Client: The target is a DUF1540 domain-containing protein from Lachnoclostridium, possibly one domain of it.
Target sequence: MTDLRCEVCNCAYNDNHLCERKNISVKGPSAESPDATCCDSFCECGHGAKNAVHGEAALETDIYCNAEDCVHNECEKCTAHSIDVRGIGASQPEGTLCATFNCRHGESSYINSSIS
Starting binder sequence: SNRIDMIIELIQILIRLRKLLIKEYRKLRRAIRNGASRAEIRRIRRHIRFYERKYRVHQRVLRKLLN

Here is the predicted structure of the unmutated complex.
């Protein structure tokens, strides 16, 4: 289980930056940076078919991930203590990203350091 | 966050995605040249389509912010 903070507030499953899904799927085949990943479980609120099913939002979420080059990926499951999902103006899964992705090959790094 | 900061971030995302796509296109050309299996070529093409979609969605958001 991994702590998930989601900044994509127009996702049907987002509740106060928490996720109502018990698990999510992150895609990022060949990803070497966060921009090349996405939350494949994203569903835009009120767009097209309505998803009225809401579970209880929880901080801990099971995160399946195919971004094999991420240091946190073990057998297609995220082992990070926490992750942050973002998406400027996202209306589709591909508009989102896992900001916590970190490439084990050292070829990519986030442009900005963590700011706290 | 101001609109200009979002525009800058989107441009940076698009640049990184374009670089990734160029690498994937080169990978595809090499796989075809070296006689890779049909399954391997399909896998590379699926990855290219995924990143082309990511590029298009971010490009759309950028256009909205510029207009």
């Amino acid at each position: 289980m991994t702590d998930l903070r989601c900044e994509v507030c127009n996702c049907a499953y987002n509740d106060n930056h928490l996720c109502e899904r018990k698990n999510i799927s992150v895609k990022g085949p060949s990803a070497e940076s966060p921009d090349a990943t996405c939350c494949d479980s994203f569903c835009e609120c009120g767009h097209g078919a309505k998803n009225a099913v809401h579970g209880e939002a929880a901080l801990e979420t099971d995160i399946y991930c195919n971004a094999e080059d991420c240091v946190h990926n073990e057998c297609e499951k995220c082992t990070a203590h926490s992750i942050d999902v973002r998406g400027i103006g996202a209306s589709q899964p591909e508009g989102t990203l896992c900001a916590t992705f970190n490439c084990r090959h050292g070829e990519s790094s986030y442009i900005n350091s963590s700011i706290s | 966050s101001n609109r200009i900061d979002m525009i800058i971030e989107l441009i940076q995302i698009l640049i990184r995605l374009r670089k990734l796509l160029i690498k994937e296109y080169r990978k595809l050309r090499r796989a075809i040249r070296n006689g890779a299996s049909r399954a391997e070529i399909r896998r590379i093409r699926r990855h290219i389509r995924f990143y082309e979609r990511k590029y298009r969605v971010h490009q759309r958001v950028l256009r909205k912010l510029l207009n």
Structures and binding outcomes alike are computed estimates from predicted interfaces; nothing has been measured.

The first step makes two mutations in the binder's helix 1, Gln12 to Lys and Leu17 to Ala. Can the pair be regarded as beneficial for engagement of the target?

Consultant: No, it is predicted to be detrimental, so the starting design remains the working design. Leu17 rests against the target's Asp35, and Ala17 loses that contact, probably because it is too short. Residue 12 has no steady contact either way. Binder residues Glu9 and Leu10 also come away from the target's Ile88, and His58 from its Gly95.

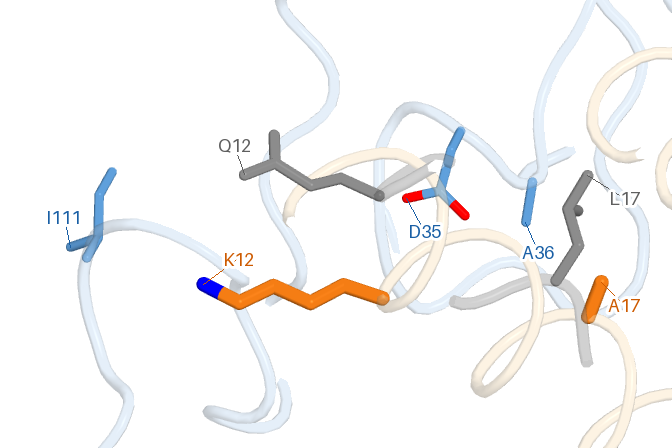
Leu17 to Ala and Gln12 to Lys near target Asp35, Ala36 and Ile111, with the old side chains gray, the new ones orange and the target's residues blue. Here and below, any dashes link polar atoms that lie close in one sampled model; only those that persist from model to model count as bonds in the text.

Client: Next, also in helix 1, come Arg16 to Gly and Lys23 to Ala. Judge the double variant: does binding to the target drop?

Consultant: No, it is predicted to hold steady, and the mutations are not carried forward. Arg16 forms a salt bridge with the target's Asp35, and Lys23 one with its Glu32. Both are lost, at little apparent cost. Perhaps each charged pair gives back only about what it costs to strip water from the charges.

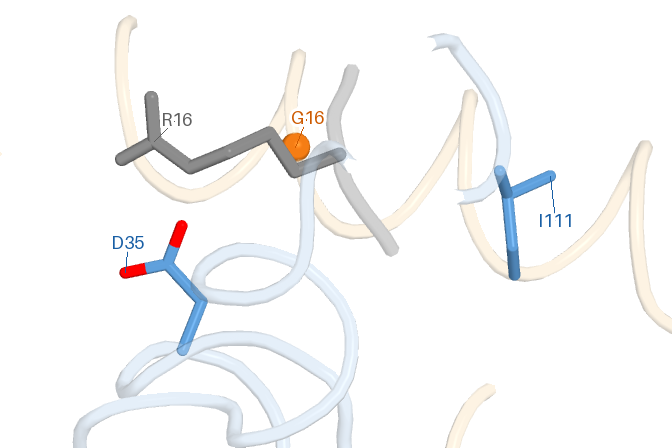
Arg16 to Gly, with target residues Asp35 and Ile111.

Client: The next step pairs Glu24 to Lys in helix 1 with Phe50 to Gln in helix 2. Would one anticipate this variant to bind the target less well than the working design?

Consultant: Yes, it is predicted to bind less well, and the working design stays as it was. Phe50 lies against the target's Pro29, Cys38 and Glu94, while Gln50 only grazes Pro29. A polar side chain is likely a poor substitute for a broad aromatic ring here. Residue 24 just brushes the target's Ser30 before and after, so it offers less of an explanation.

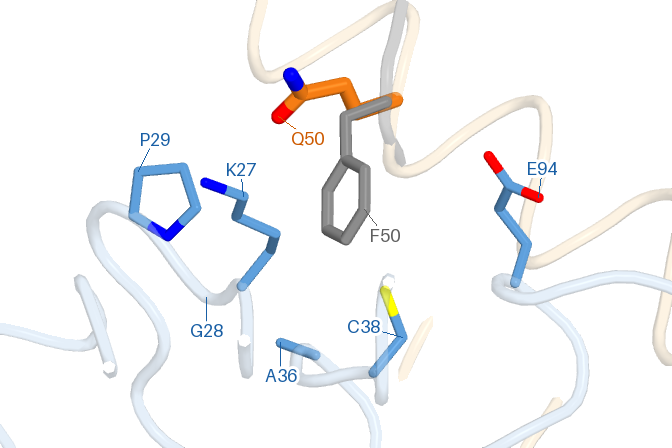
Phe50 to Gln, with target residues Lys27, Gly28, Pro29, Ala36, Cys38 and Glu94.

Client: Now two in helix 1, Leu10 to Phe and Glu24 to Tyr. Could they give the binder a tighter hold on the target?

Consultant: No, a looser hold is predicted, and neither mutation is kept. Tyr24 does gain hydrogen bonds to the target's Ser30 and to the backbone of its Pro29. But Phe10 loses Leu10's contact with the target's Ile88, perhaps because the ring is too bulky there. Glu9 and Val61 leave Ile88 as well, and His58 leaves Gly95. The new polar contacts evidently don't make up for these losses in the model.

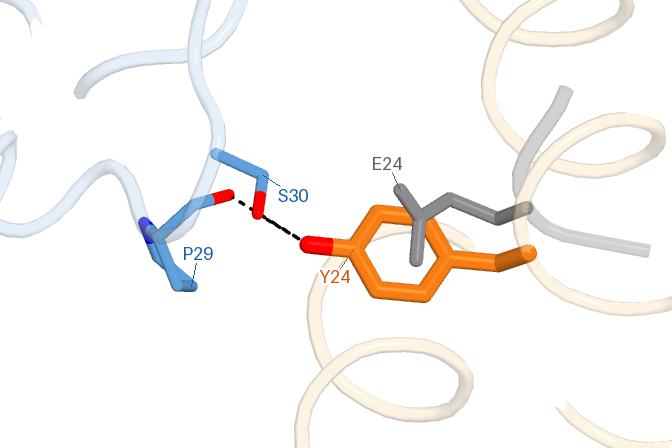
Glu24 to Tyr, with target residues Pro29 and Ser30.

Client: Helix 1 again, with Arg16 to Ala and Leu20 to Phe. Which better describes this variant: a stronger binder than the working design, or a weaker one?

Consultant: A weaker one, by prediction, so the working design is unchanged. Ala16 still touches the target's Asp35 but has no charge for the salt bridge. Leu20 only skims the target's Ala36, and Phe20 only skims Ser30 and Glu32, so the larger ring finds no firm contact. Losing the Arg16 charge is tolerated alongside Lys23 to Ala, which casts some suspicion on Phe20, but the two are not separated here.

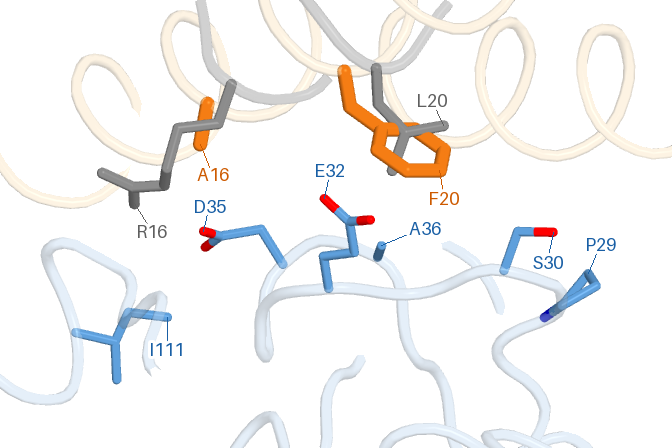
Arg16 to Ala and Leu20 to Phe, with target residues Pro29, Ser30, Glu32, Asp35, Ala36 and Ile111.

Client: This step takes Arg16 to Glu in helix 1 and Val61 to Tyr in helix 2. Might the variant be expected to bind the target more poorly?

Consultant: Yes, poorer binding is expected, and both mutations are dropped. Glu16 has the same negative charge as the target's Asp35, so the old attraction is gone and repulsion is likely. Val61 sits snugly on the target's Ile88 and Gly89, whereas Tyr61 makes only light contact around them, perhaps because it is too large. Leu10 also loses Ile88. Either mutation could be responsible.

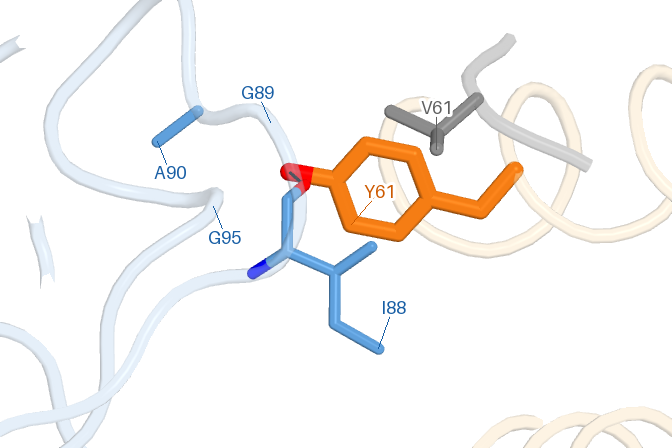
Val61 to Tyr, with target residues Ile88, Gly89, Ala90 and Gly95.

Client: In helix 2, Lys54 becomes Arg and Val57 becomes Ile. Can this pair be regarded as beneficial for engagement of the target?

Consultant: No, it is predicted to be strongly detrimental, and the working design stands. Lys54 reaches the backbone of the target's Asp35, Thr37, Glu94 and Thr96 with hydrogen bonds, and Val57 rests on Gln92 and Glu94. For the variant, the model gives no reliable placement, so its contacts cannot be read. Both changes keep the character of the side chain but add bulk, which this spot may not accommodate.

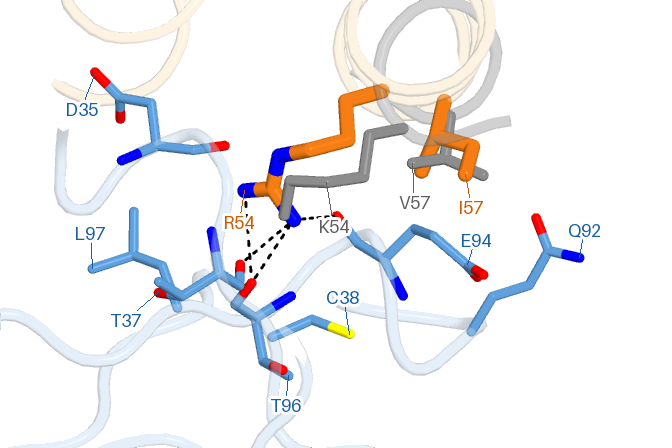
Lys54 to Arg and Val57 to Ile, with target residues Asp35, Thr37, Cys38, Gln92, Glu94, Thr96 and Leu97.

Client: Next are Ile13 to Arg in helix 1 and Tyr51 to Lys in helix 2. Judge the variant: does binding to the target drop?

Consultant: No, it is predicted to climb, and both mutations enter the working design. Arg13 now lies along the target's Leu97 instead of Asp35. Lys51 keeps Tyr51's hydrogen bond to the backbone of Pro29 and adds one to Ser30, though it gives up Ala31 and Ala36. Longer, flexible, positively charged side chains may suit this acidic stretch of the target, but the gain belongs to the pair.

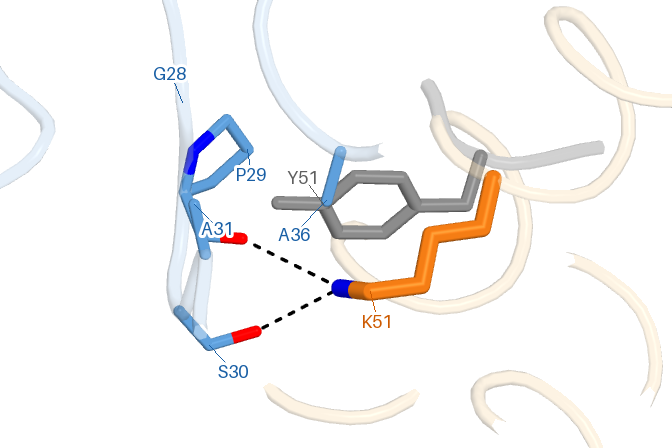
Tyr51 to Lys, with target residues Gly28, Pro29, Ser30, Ala31 and Ala36.

Client: On that new working design, Lys23 becomes Glu in helix 1 and Val57 becomes Ala in helix 2. Would one anticipate this variant to bind the target less well?

Consultant: Yes, it is predicted to bind less well, and the mutations are left out. Lys23 pairs with the target's Glu32, and Glu23 would instead set like charge near like. Ala57 still touches Gln92 and Glu94, though a smaller side chain offers less surface. Which matters more is not resolved.

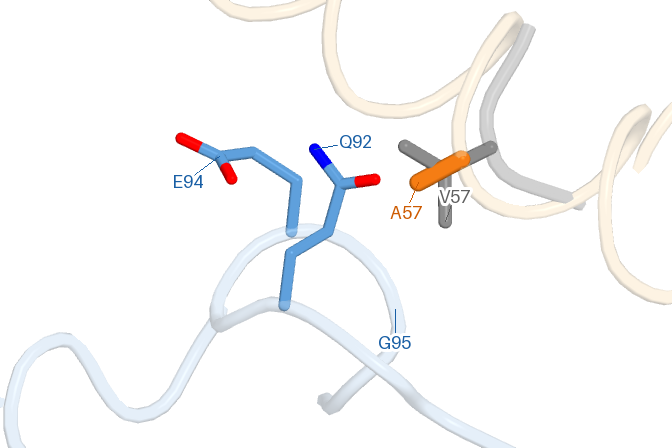
Val57 to Ala, with target residues Gln92, Glu94 and Gly95.

Client: Two changes in helix 1 follow, Arg13 to His and Leu20 to Val. Could they give the binder a tighter hold on the target?

Consultant: No, a much looser hold is predicted, so Arg13 and Leu20 stay. His13 gains a hydrogen bond to the target's Asp35 but leaves Leu97, probably because it is shorter than Arg. Lys54 meanwhile loses its contacts with Asp35. Val20, like Leu20, touches the target only lightly. A new hydrogen bond from His58 to the backbone of Gly95 does not rescue the prediction.

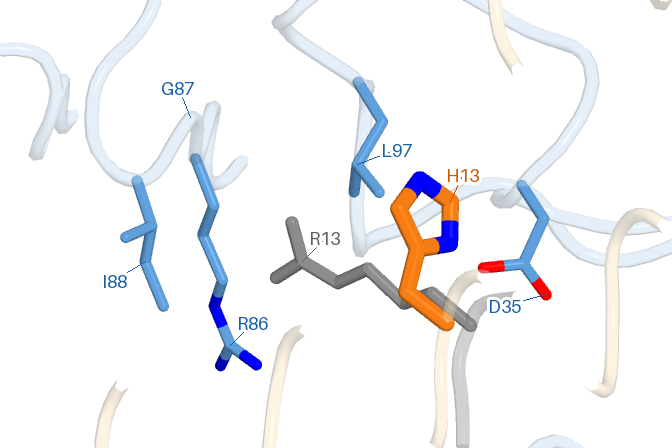
Arg13 to His, with target residues Asp35, Arg86, Gly87, Ile88 and Leu97.

Client: Helix 1 again, with Glu9 to Ile and Leu20 to Gln. Which better describes the variant: a stronger binder than the working design, or a weaker one?

Consultant: A stronger binder, by prediction, and both mutations are carried forward. Ile9 keeps the contact with the target's Ile88, now greasy against greasy, and adds one with Ser116. Gln20 replaces a glancing touch with hydrogen bonds to Ser33 and to the backbone of Glu32, as a polar side chain can. The step does not show how the gain is shared.

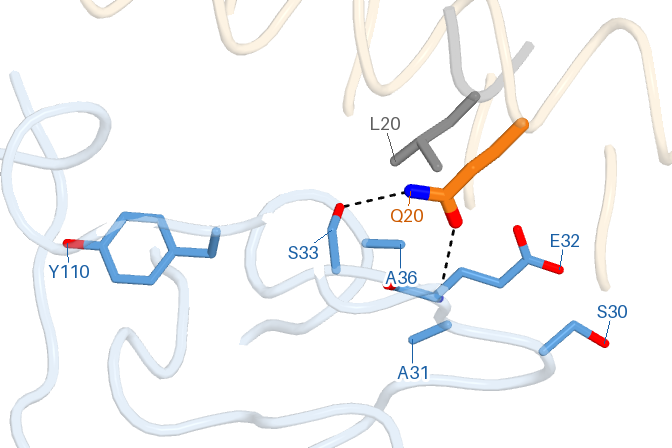
Leu20 to Gln, with target residues Ser30, Ala31, Glu32, Ser33, Ala36 and Tyr110.

Client: Now Leu10 to Ile and Lys23 to Ala, both in helix 1. Might this variant be expected to bind the target more poorly?

Consultant: No; binding should be similar, by prediction, and the working design is kept. Ile10 still rests on the target's Ile88, as expected of a side chain of equal size and similar greasiness. Ala23 again gives up the salt bridge with Glu32 without a visible penalty.

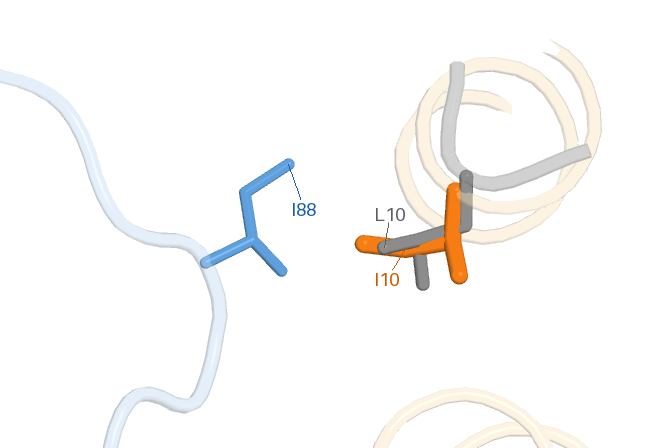
Leu10 to Ile, with target residue Ile88.

Client: Met6 to Asp in helix 1 is paired with Val61 to Ile in helix 2. Can the pair be regarded as beneficial for engagement of the target?

Consultant: Yes, it is predicted to be beneficial, and both mutations join the working design. The contacts explain little of this. Asp6 still touches the target's Ile88, and Ile61 still covers Ile88 and Gly89, perhaps a little more fully for its extra carbon. Lys51 also settles against Ala36.

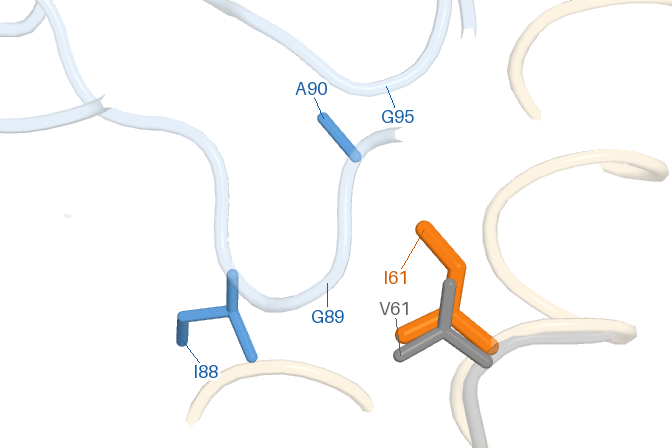
Val61 to Ile, with target residues Ile88, Gly89, Ala90 and Gly95.

Client: In helix 2, Ala39 becomes Arg and His47 becomes Ile. Judge the variant: does binding to the target drop?

Consultant: No, it is predicted to hold steady, so the working design does not change. Ile47 cannot make His47's hydrogen bond to the target's Ser30, but it still lies against Pro29 and Ser30, which may compensate. Residue 39 has no steady contact before or after.

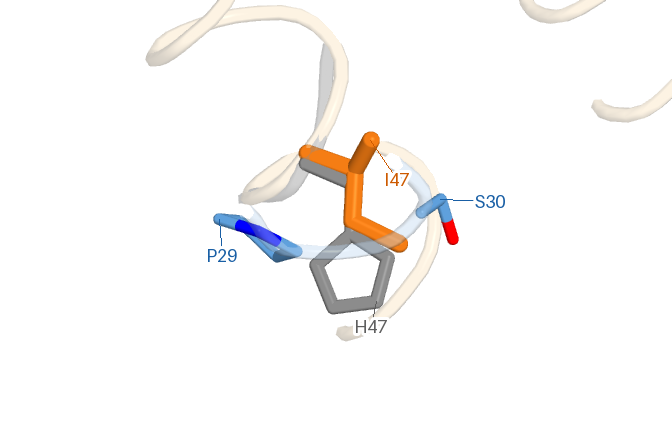
His47 to Ile, with target residues Pro29 and Ser30.

Client: Next, Arg13 becomes Lys in helix 1 and Lys51 becomes Ala in helix 2. Would one anticipate this variant to bind the target less well than the working design?

Consultant: Yes, it is predicted to bind far less well, and both mutations are rejected. Arg13 touches Asp35 and Leu97 and hydrogen-bonds to the backbone of Ser116; Lys13 keeps only Asp35. Ala51 is too short to hold Lys51's places at Pro29 and Ala36. Both sites lose contacts, so the blame cannot be divided.

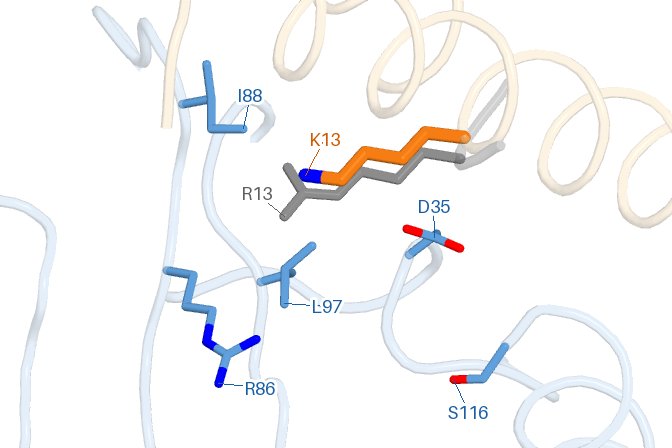
Arg13 to Lys, with target residues Asp35, Arg86, Ile88, Leu97 and Ser116.

Client: Two more in helix 2, Lys51 to Trp and Lys54 to Gln. Could they give the binder a tighter hold on the target?

Consultant: No, a far looser hold is predicted, and the two lysines remain. The model cannot place this variant dependably, so no new contacts can be described. What is at risk is clear: Lys51's bond to the backbone of Pro29 and Lys54's four backbone hydrogen bonds. Gln54 is shorter and uncharged, and Trp51 is far bulkier, so either may be at fault.

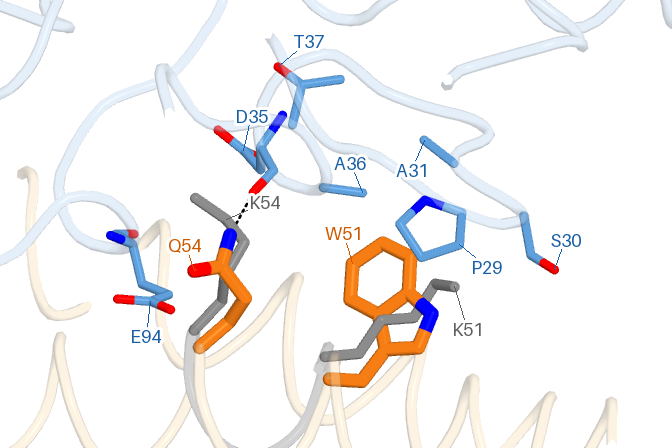
Lys54 to Gln and Lys51 to Trp, with target residues Pro29, Ser30, Ala31, Asp35, Ala36, Thr37 and Glu94.

Client: Helix 2 once more, with Phe50 to Tyr and Lys54 to Phe. Which better describes the variant: a stronger binder than the working design, or a weaker one?

Consultant: A weaker one, by prediction, so neither is adopted. Phe54 still leans on Ala36, Thr37, Cys38 and Glu94 but cannot make Lys54's hydrogen bonds. Tyr50 gains one to the backbone of Ala36 while losing Lys27 and Cys38. The lost polar network at position 54 is a likely reason, though not an isolated one.

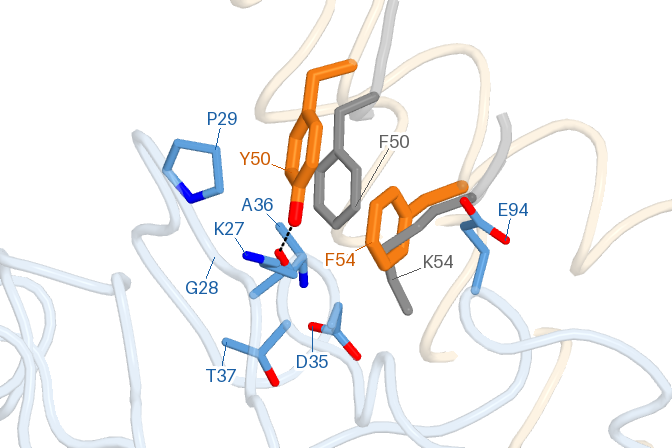
Lys54 to Phe and Phe50 to Tyr, with target residues Lys27, Gly28, Pro29, Asp35, Ala36, Thr37 and Glu94.

Client: Which design finishes as the best?

Consultant: The working design from the Met6 to Asp and Val61 to Ile step. It differs from the start by those two mutations plus Glu9 to Ile, Ile13 to Arg, Leu20 to Gln and Tyr51 to Lys, and is predicted to bind far better than the start.
Final binder sequence: SNRIDDIIILIQRLIRLRKQLIKEYRKLRRAIRNGASRAEIRRIRRHIRFKERKYRVHQRILRKLLN

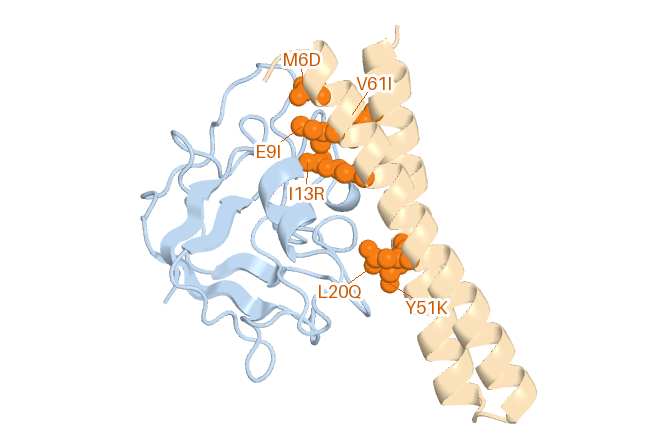
The whole final complex, with the target pale blue, the binder pale orange and the side chains that differ from the start shown as orange spheres.

Client: What, then, does this target want from a binder?

Consultant: The predictions favor a greasy patch over the target's Ile88, built from Ile9, Leu10 and Ile61. Ile serves about as well as Leu at 10, while the variants with Phe10 or Tyr61 fare worse. Leu17 and Phe50 appear to add useful packing nearby, and every variant that replaces them is predicted to be weaker.

Beside that patch, the predictions favor side chains that reach the target's backbone. Lys54 matters most by this reading: Arg, Gln and Phe all appear in losing variants, two of them losing heavily. Arg13 and Lys51 also look worth keeping, and Gln20 suits the polar edge at Glu32 and Ser33. Val57 is best left alone, since both Ile and Ala appear in variants predicted to be weaker.

The salt bridges of Arg16 and Lys23 look dispensable, but a negative charge at either position is best avoided, facing Asp35 and Glu32 as they do. His47 can apparently become Ile at no cost. Because every step changes two residues at once, these single-position lessons remain inferences.